Engineer: The target is a DUF4123 domain-containing protein: MNTLTALPQDLPWGQGQAVLLLDGAAVPDLPLRLAACAPGILKIPLYKETRFNALRDISPLLVTIGPPDDPAFQFYLEHVAQEWGSLLFTREPLNQLTKHLRKLLTVHVSEGPEVMLRLADPAVAHALISTQTRDERLFGPIHTWVIPDSVTGGWHRHTRALTTPADLPKRYELSTEQNAALDAVDLRRATLKLDAHLLAYFPDDRVRPLPERWPALDRQVRTAYAQGFTSQSDLTYYANIFAWLGSSPLEQHPQIARLLSTPSAQTPSARIAAAAQLASAWASASAHSADKDRP

The starting minibinder has 81 residues: MSEEIKEFLKKYVKFAKKLPPKIAKRPTYIPLAEDFTDEDIRILIELFFRGDGIDKIIEKLDEEDLEILKELLEEAKKELE

Where does it sit?

Analyst: The binder's short strand pairs with target Glu114 and Met116. The preceding loop meets the target helix bearing Asp183, Asp186 and Arg189, while binder helix 3 covers target Phe52, Leu55 and Ile58. All structures and binding effects here are predictions, with no experiment behind them.

Engineer: What does Lys22Glu do in the binder?

Analyst: Lys22, in helix 2, has no lasting target contact. Computed binding is essentially unchanged. Glutamate finds no partner either, and the start remains the parent sequence.

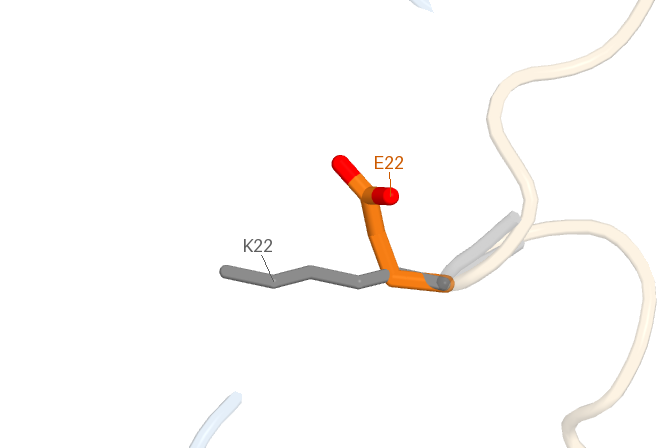
Lys22Glu, with the old side chain gray and the new orange; target residues, otherwise blue, are too distant to appear. Dashes in these pictures mark polar contacts in a single prediction; the text counts only contacts that most of the models share.

Engineer: What about Ile23Tyr, Asp38Glu, Arg42Glu and Leu47Met?

Analyst: Ile23 rests against target Val109 and Pro113, Asp38 against Ala54, and Leu47 has no steady partner. Arg42 touches target Leu55 and Ile58, hydrogen-bonds to Ala54's backbone and pairs with Asp57. The variant comes out behind in the prediction. Glu42 keeps only target Leu55, and Tyr23 only Val109, so lost pairing and packing may both contribute.

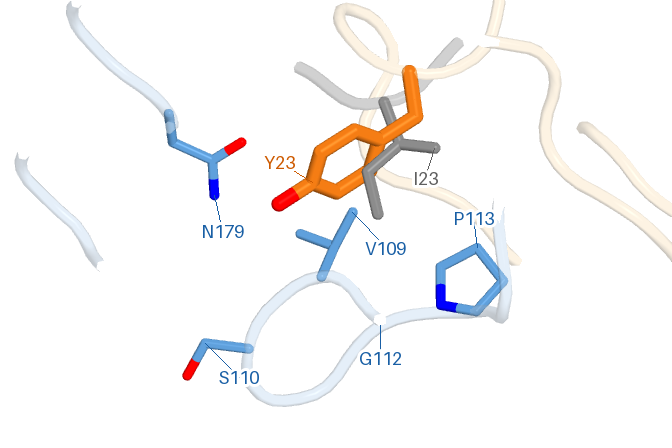
Ile23Tyr near target Val109, Pro113 and Asn179.

Engineer: And Pro31Lys, Arg42Phe, Phe48Met and Phe49Tyr?

Analyst: Pro31 grazes the target strand, and Arg42 pairs with target Asp57. Both phenylalanines make backbone hydrogen bonds to target Arg189, and Phe49 nestles among target Ala25, Met116, Leu117 and Arg118. Computed binding goes down sharply. The model cannot place this binder reliably, so contacts offer no explanation.

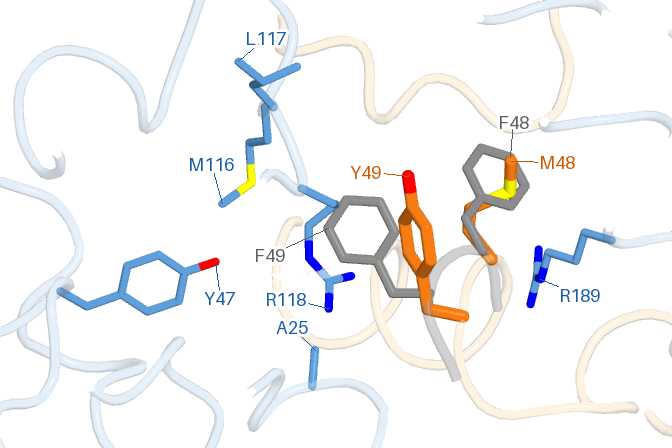
Phe49Tyr and Phe48Met with target Ala25, Met116, Arg118 and Arg189.

Engineer: How does Ile23Val fare?

Analyst: Ile23, in helix 2, contacts target Val109 and Pro113. The prediction is about level. Valine reaches both, suggesting the extra carbon is dispensable, but the parent sequence stays.

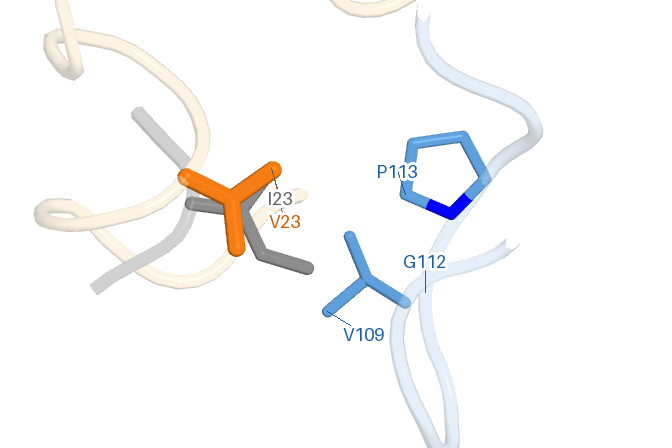
Ile23Val beside target Val109, Gly112 and Pro113.

Engineer: And Glu3Lys?

Analyst: Glu3, in helix 1, makes no persistent target contact. The replacement is expected to be neutral, probably because lysine makes none either.

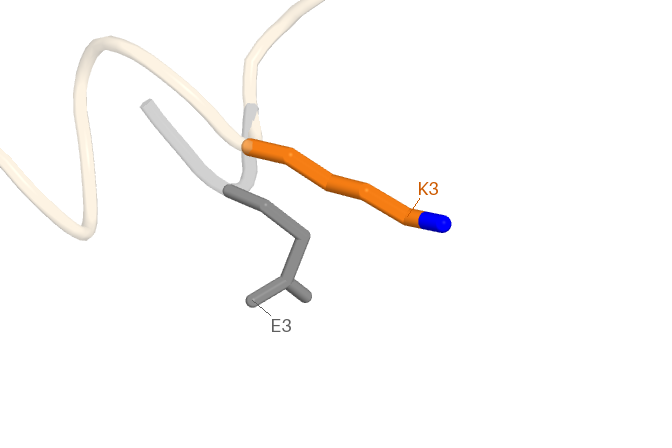
Glu3Lys, with no target residue close enough to draw.

Engineer: What of Arg26His, Pro27Tyr, Phe49Glu and Gly51Glu?

Analyst: Arg26 forms salt bridges with target Asp183 and Asp186, and Pro27 contacts target Asp186 and Arg189. Phe49 lies against target Met116 and Leu117, while Gly51 skims Arg189 and Lys193. This variant is less likely to bind, by the model. Glu49 pairs with target Arg118 and Arg189 but abandons Met116 and Leu117 and approaches the like-charged Asp23. His26 forms no salt bridge. The new charge pairs apparently cannot repay the losses.

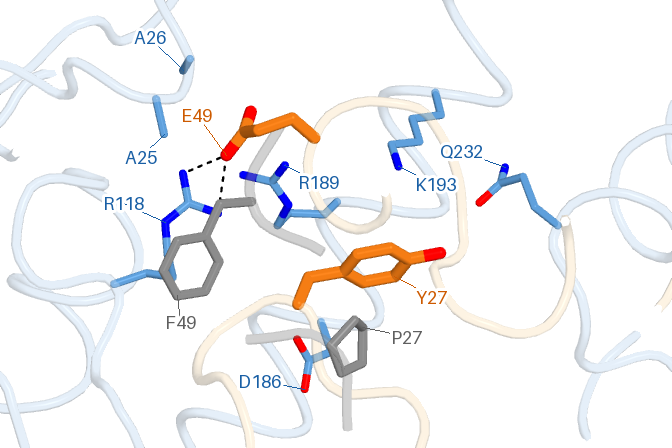
Phe49Glu and Pro27Tyr with target Ala25, Arg118, Asp186 and Arg189.

Engineer: What happens with Leu19Pro, Arg26Ala, Asp38Lys and Arg50Ile?

Analyst: The old residues respectively contact target Pro113, the Asp183 and Asp186 pair, Ala54, and Ala25's backbone. The set is predicted to destabilize the complex. Pro19 loses its contact, Ala26 trades salt bridges for packing against target Arg189, and Ile50 touches Ala25 without a hydrogen bond. Any of these could matter.

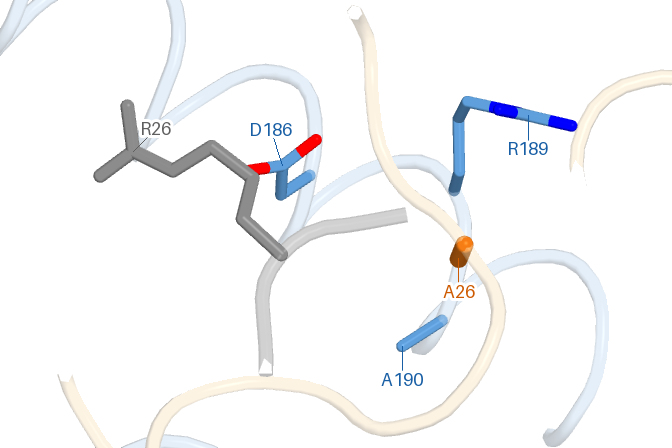
Arg26Ala near target Asp186, Arg189 and Ala190, with the old binder overlaid on the new pose.

Engineer: And Ile23Val, Arg26Asn, Phe49Trp and Lys77Glu?

Analyst: Ile23 meets target Val109 and Pro113, Arg26 the two aspartates, and Phe49 the patch around Met116. Lys77 hydrogen-bonds to target Ser269. The variant comes out ahead in the prediction and becomes the parent sequence. Asn26 hydrogen-bonds to target Asp183 and Leu182's backbone, Trp49 covers the same patch, and Glu77 brushes target Ser231. The larger ring or shorter polar side chain may fit better, though neither is isolated.

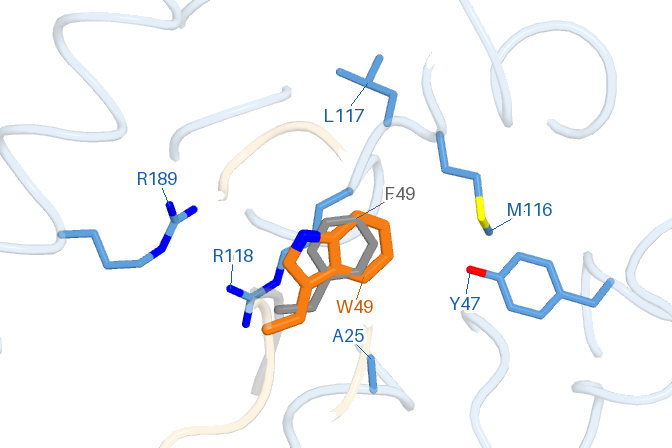
Phe49Trp among target Ala25, Met116, Leu117 and Arg118.

Engineer: How about Pro20Lys, Leu32Phe, Arg42Ala and Glu77Gln?

Analyst: Leu32 lies against target Phe52 and Met116 and pairs backbones with Glu114. Arg42 bridges to target Asp57, while Pro20 and Glu77 make only glancing contacts. The combination is expected to hurt badly. Phe32 reaches target Arg51 but loses the backbone bond, and Ala42 loses the salt bridge. The bulky ring may disturb strand pairing.

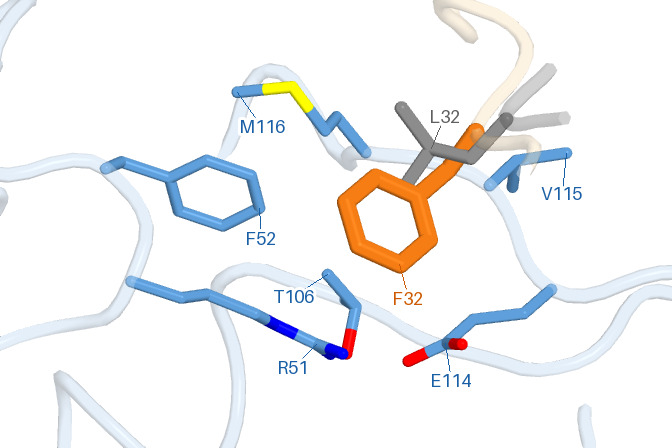
Leu32Phe with target Arg51, Phe52, Glu114 and Met116.

Engineer: And Leu32Phe with Asp38Ser, Arg42Asn and Arg50Phe?

Analyst: The old residues engage target Glu114, Ala54, Asp57 and Ala25, respectively. Computed binding drops steeply. Phe32 touches more of the target but again lacks its backbone bond, and the polar bonds of both binder arginines disappear. Added packing seems a poor substitute.

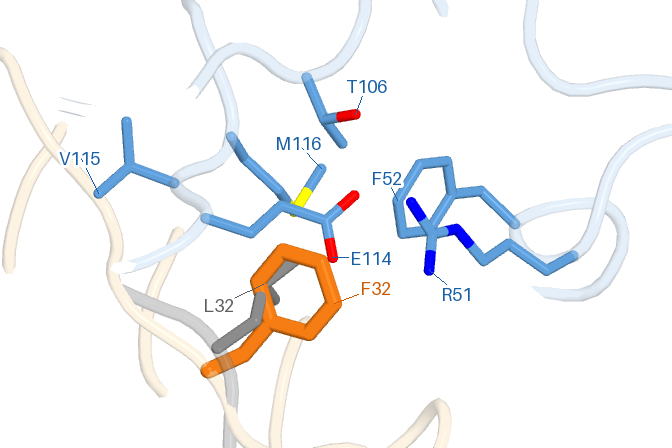
Leu32Phe with target Phe52, Thr106, Glu114 and Val115.

Engineer: What do Phe15Leu, Asn26Arg, Trp49Phe and Glu77Lys do?

Analyst: Phe15 has no steady partner. Asn26 bonds to target Leu182 and Asp183, Trp49 covers the Met116 patch, and Glu77 skims Ser231. This variant falls behind in the prediction. Arg26 merely rests against target Asp186, and Phe49 misses Met116 and Leu117. That suggests the reverted residues were useful as a group, although Phe15Leu clouds the comparison.

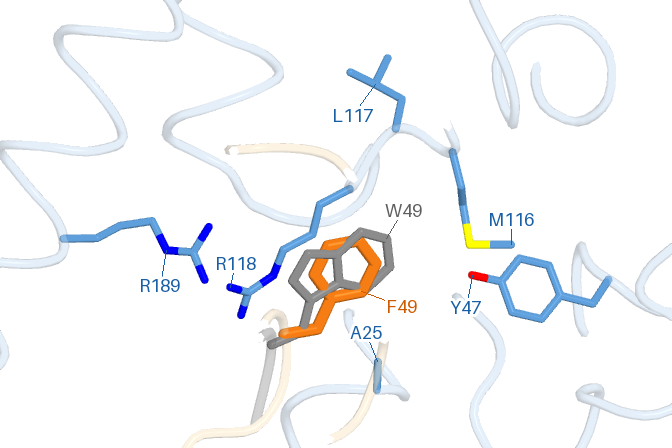
Trp49Phe near target Ala25, Met116, Leu117 and Arg118.

Engineer: And Pro27Arg?

Analyst: Pro27, in the loop, leans on target Asp186. The variant is more likely to bind, by the model, and becomes the parent sequence. Arg27 makes a backbone hydrogen bond to target Asp186. Binder Thr28 now pairs backbones with target Arg118 and touches Val124 and Val185, though the binder strand sheds some packing. Removing proline frees a backbone NH and loosens the loop, which may matter more than the added charge.

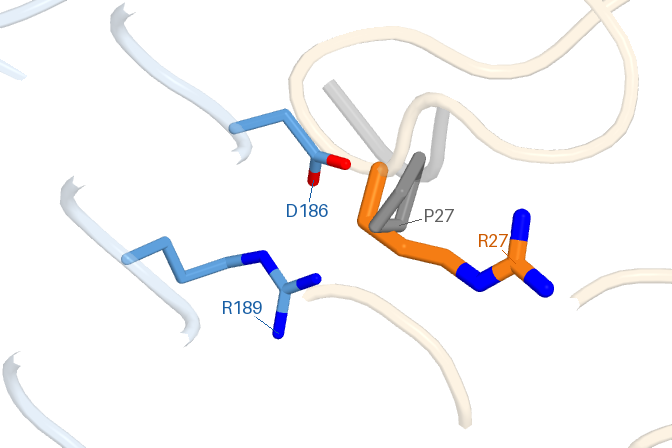
Pro27Arg beside target Asp186 and Arg189.

Engineer: What about Ile41Leu, Arg42His, Glu77Met and Leu80Phe?

Analyst: Ile41 touches target Phe52, Leu55 and Met116, Arg42 pairs with Asp57, and Glu77 now hydrogen-bonds to Ser231. Leu80 has no steady partner. Computed binding holds about level, so the parent sequence stands. Leu41 keeps target Phe52 and Leu55, while His42 lies against Leu55 and Ile58. The bonds to target Asp57 and Ser231 vanish, so they appear dispensable in this combination.

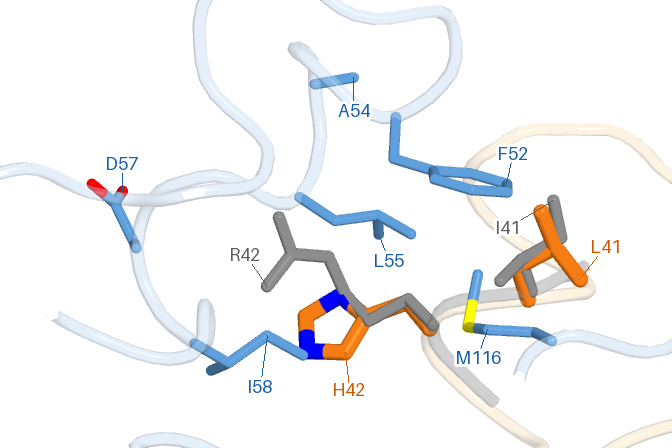
Arg42His and Ile41Leu with target Phe52, Leu55, Asp57 and Ile58.

Engineer: How does Lys25Glu fare?

Analyst: Lys25, in helix 2, only grazes target Asp186, Tyr225 and Thr230. The replacement is predicted to destabilize the complex greatly. Glu25 brushes target Gln232. Despite new hydrogen bonds elsewhere, binder Leu19 and Val23 leave target Pro113, and Asn26 loses its bond to Leu182. Losing a positive charge near target Asp186 may shift the binder.

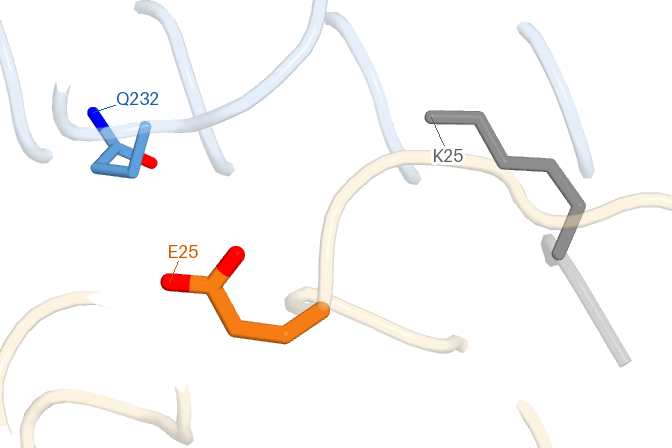
Lys25Glu near target Gln232, with the old binder overlaid on the new pose.

Engineer: And Lys25Gln, Tyr29Arg, Arg42His and Glu77Gln?

Analyst: Tyr29, on the strand, contacts target Val109, Val115 and Leu182. Lys25 skims target Asp186, Arg42 pairs with Asp57, and Glu77 bonds to Ser231. These replacements are expected to hurt. Arg29 gains salt bridges to target Asp183 and Asp186 but leaves Val109. The target Pro113 contacts and Leu182 bond vanish again, consistent with a role for binder Lys25, though not proof.

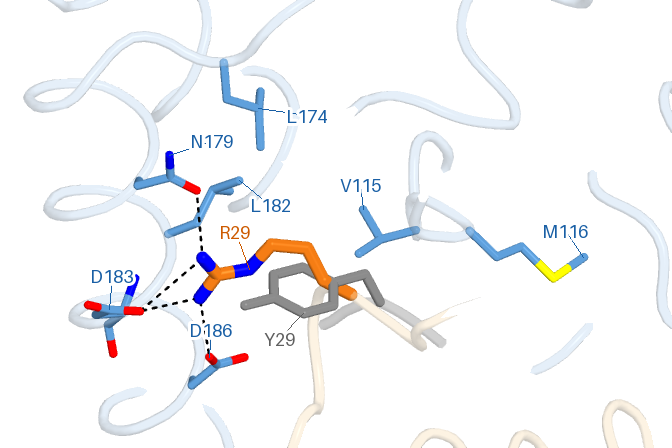
Tyr29Arg with target Val115, Leu182, Asp183 and Asp186.

Engineer: What does Leu80Thr do?

Analyst: Leu80, in helix 5, has no lasting target contact. The prediction scarcely moves, presumably because threonine has none either.

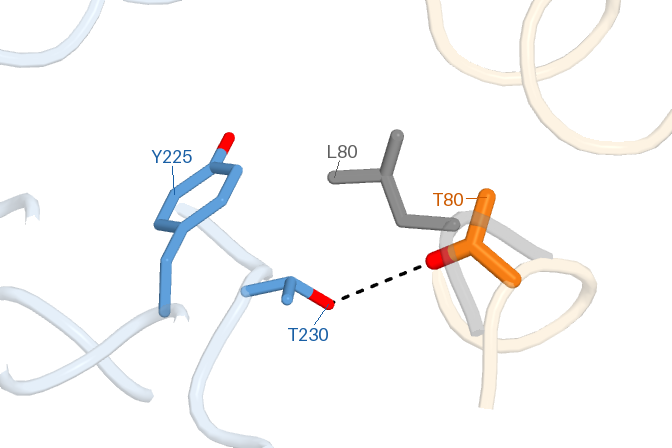
Leu80Thr with target Tyr225 and Thr230.

Engineer: Which design is best overall?

Analyst: The one carrying Ile23Val, Arg26Asn, Pro27Arg, Phe49Trp and Lys77Glu, which is predicted to bind better than the start, with a confidently modelled interface: MSEEIKEFLKKYVKFAKKLPPKVAKNRTYIPLAEDFTDEDIRILIELFWRGDGIDKIIEKLDEEDLEILKELLEEAEKELE

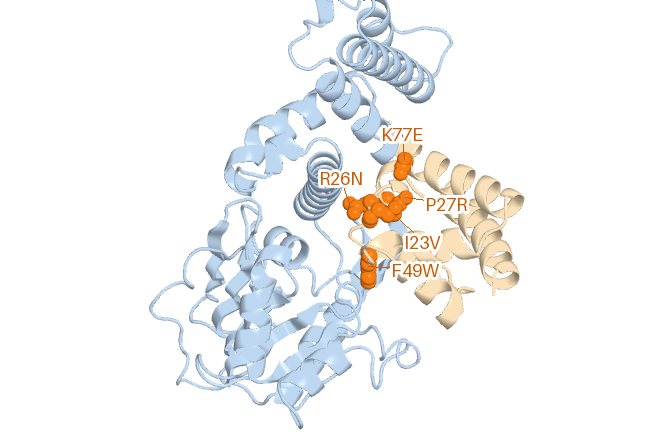
The final complex, with the target pale blue, the binder pale orange and the replaced side chains as orange spheres.

Engineer: What does this target want from a binder?

Analyst: The predictions favor backbone pairing from binder Thr28, Ile30 and Leu32 to target Arg118, Met116 and Glu114. Around it they favor hydrophobic packing: binder Leu19 and valine or isoleucine at 23 on target Pro113, Tyr29 on Val109 and Val115, and aliphatic residues at 41 and 45 on the Phe52, Leu55 and Ile58 patch. In the binder they prefer Lys25, and arginine over proline at 27. Polar Asn26 and aromatic Trp49 are supported only as part of a group. Arg42 suits target Asp57, although histidine is tolerated in one combination.

The clearest binder replacement to avoid is Lys25Glu. Phenylalanine at 32 and charged residues at 29 or 49 also look unfavorable, on evidence from combined replacements. Single changes at binder positions 3, 22 and 80 make little predicted difference.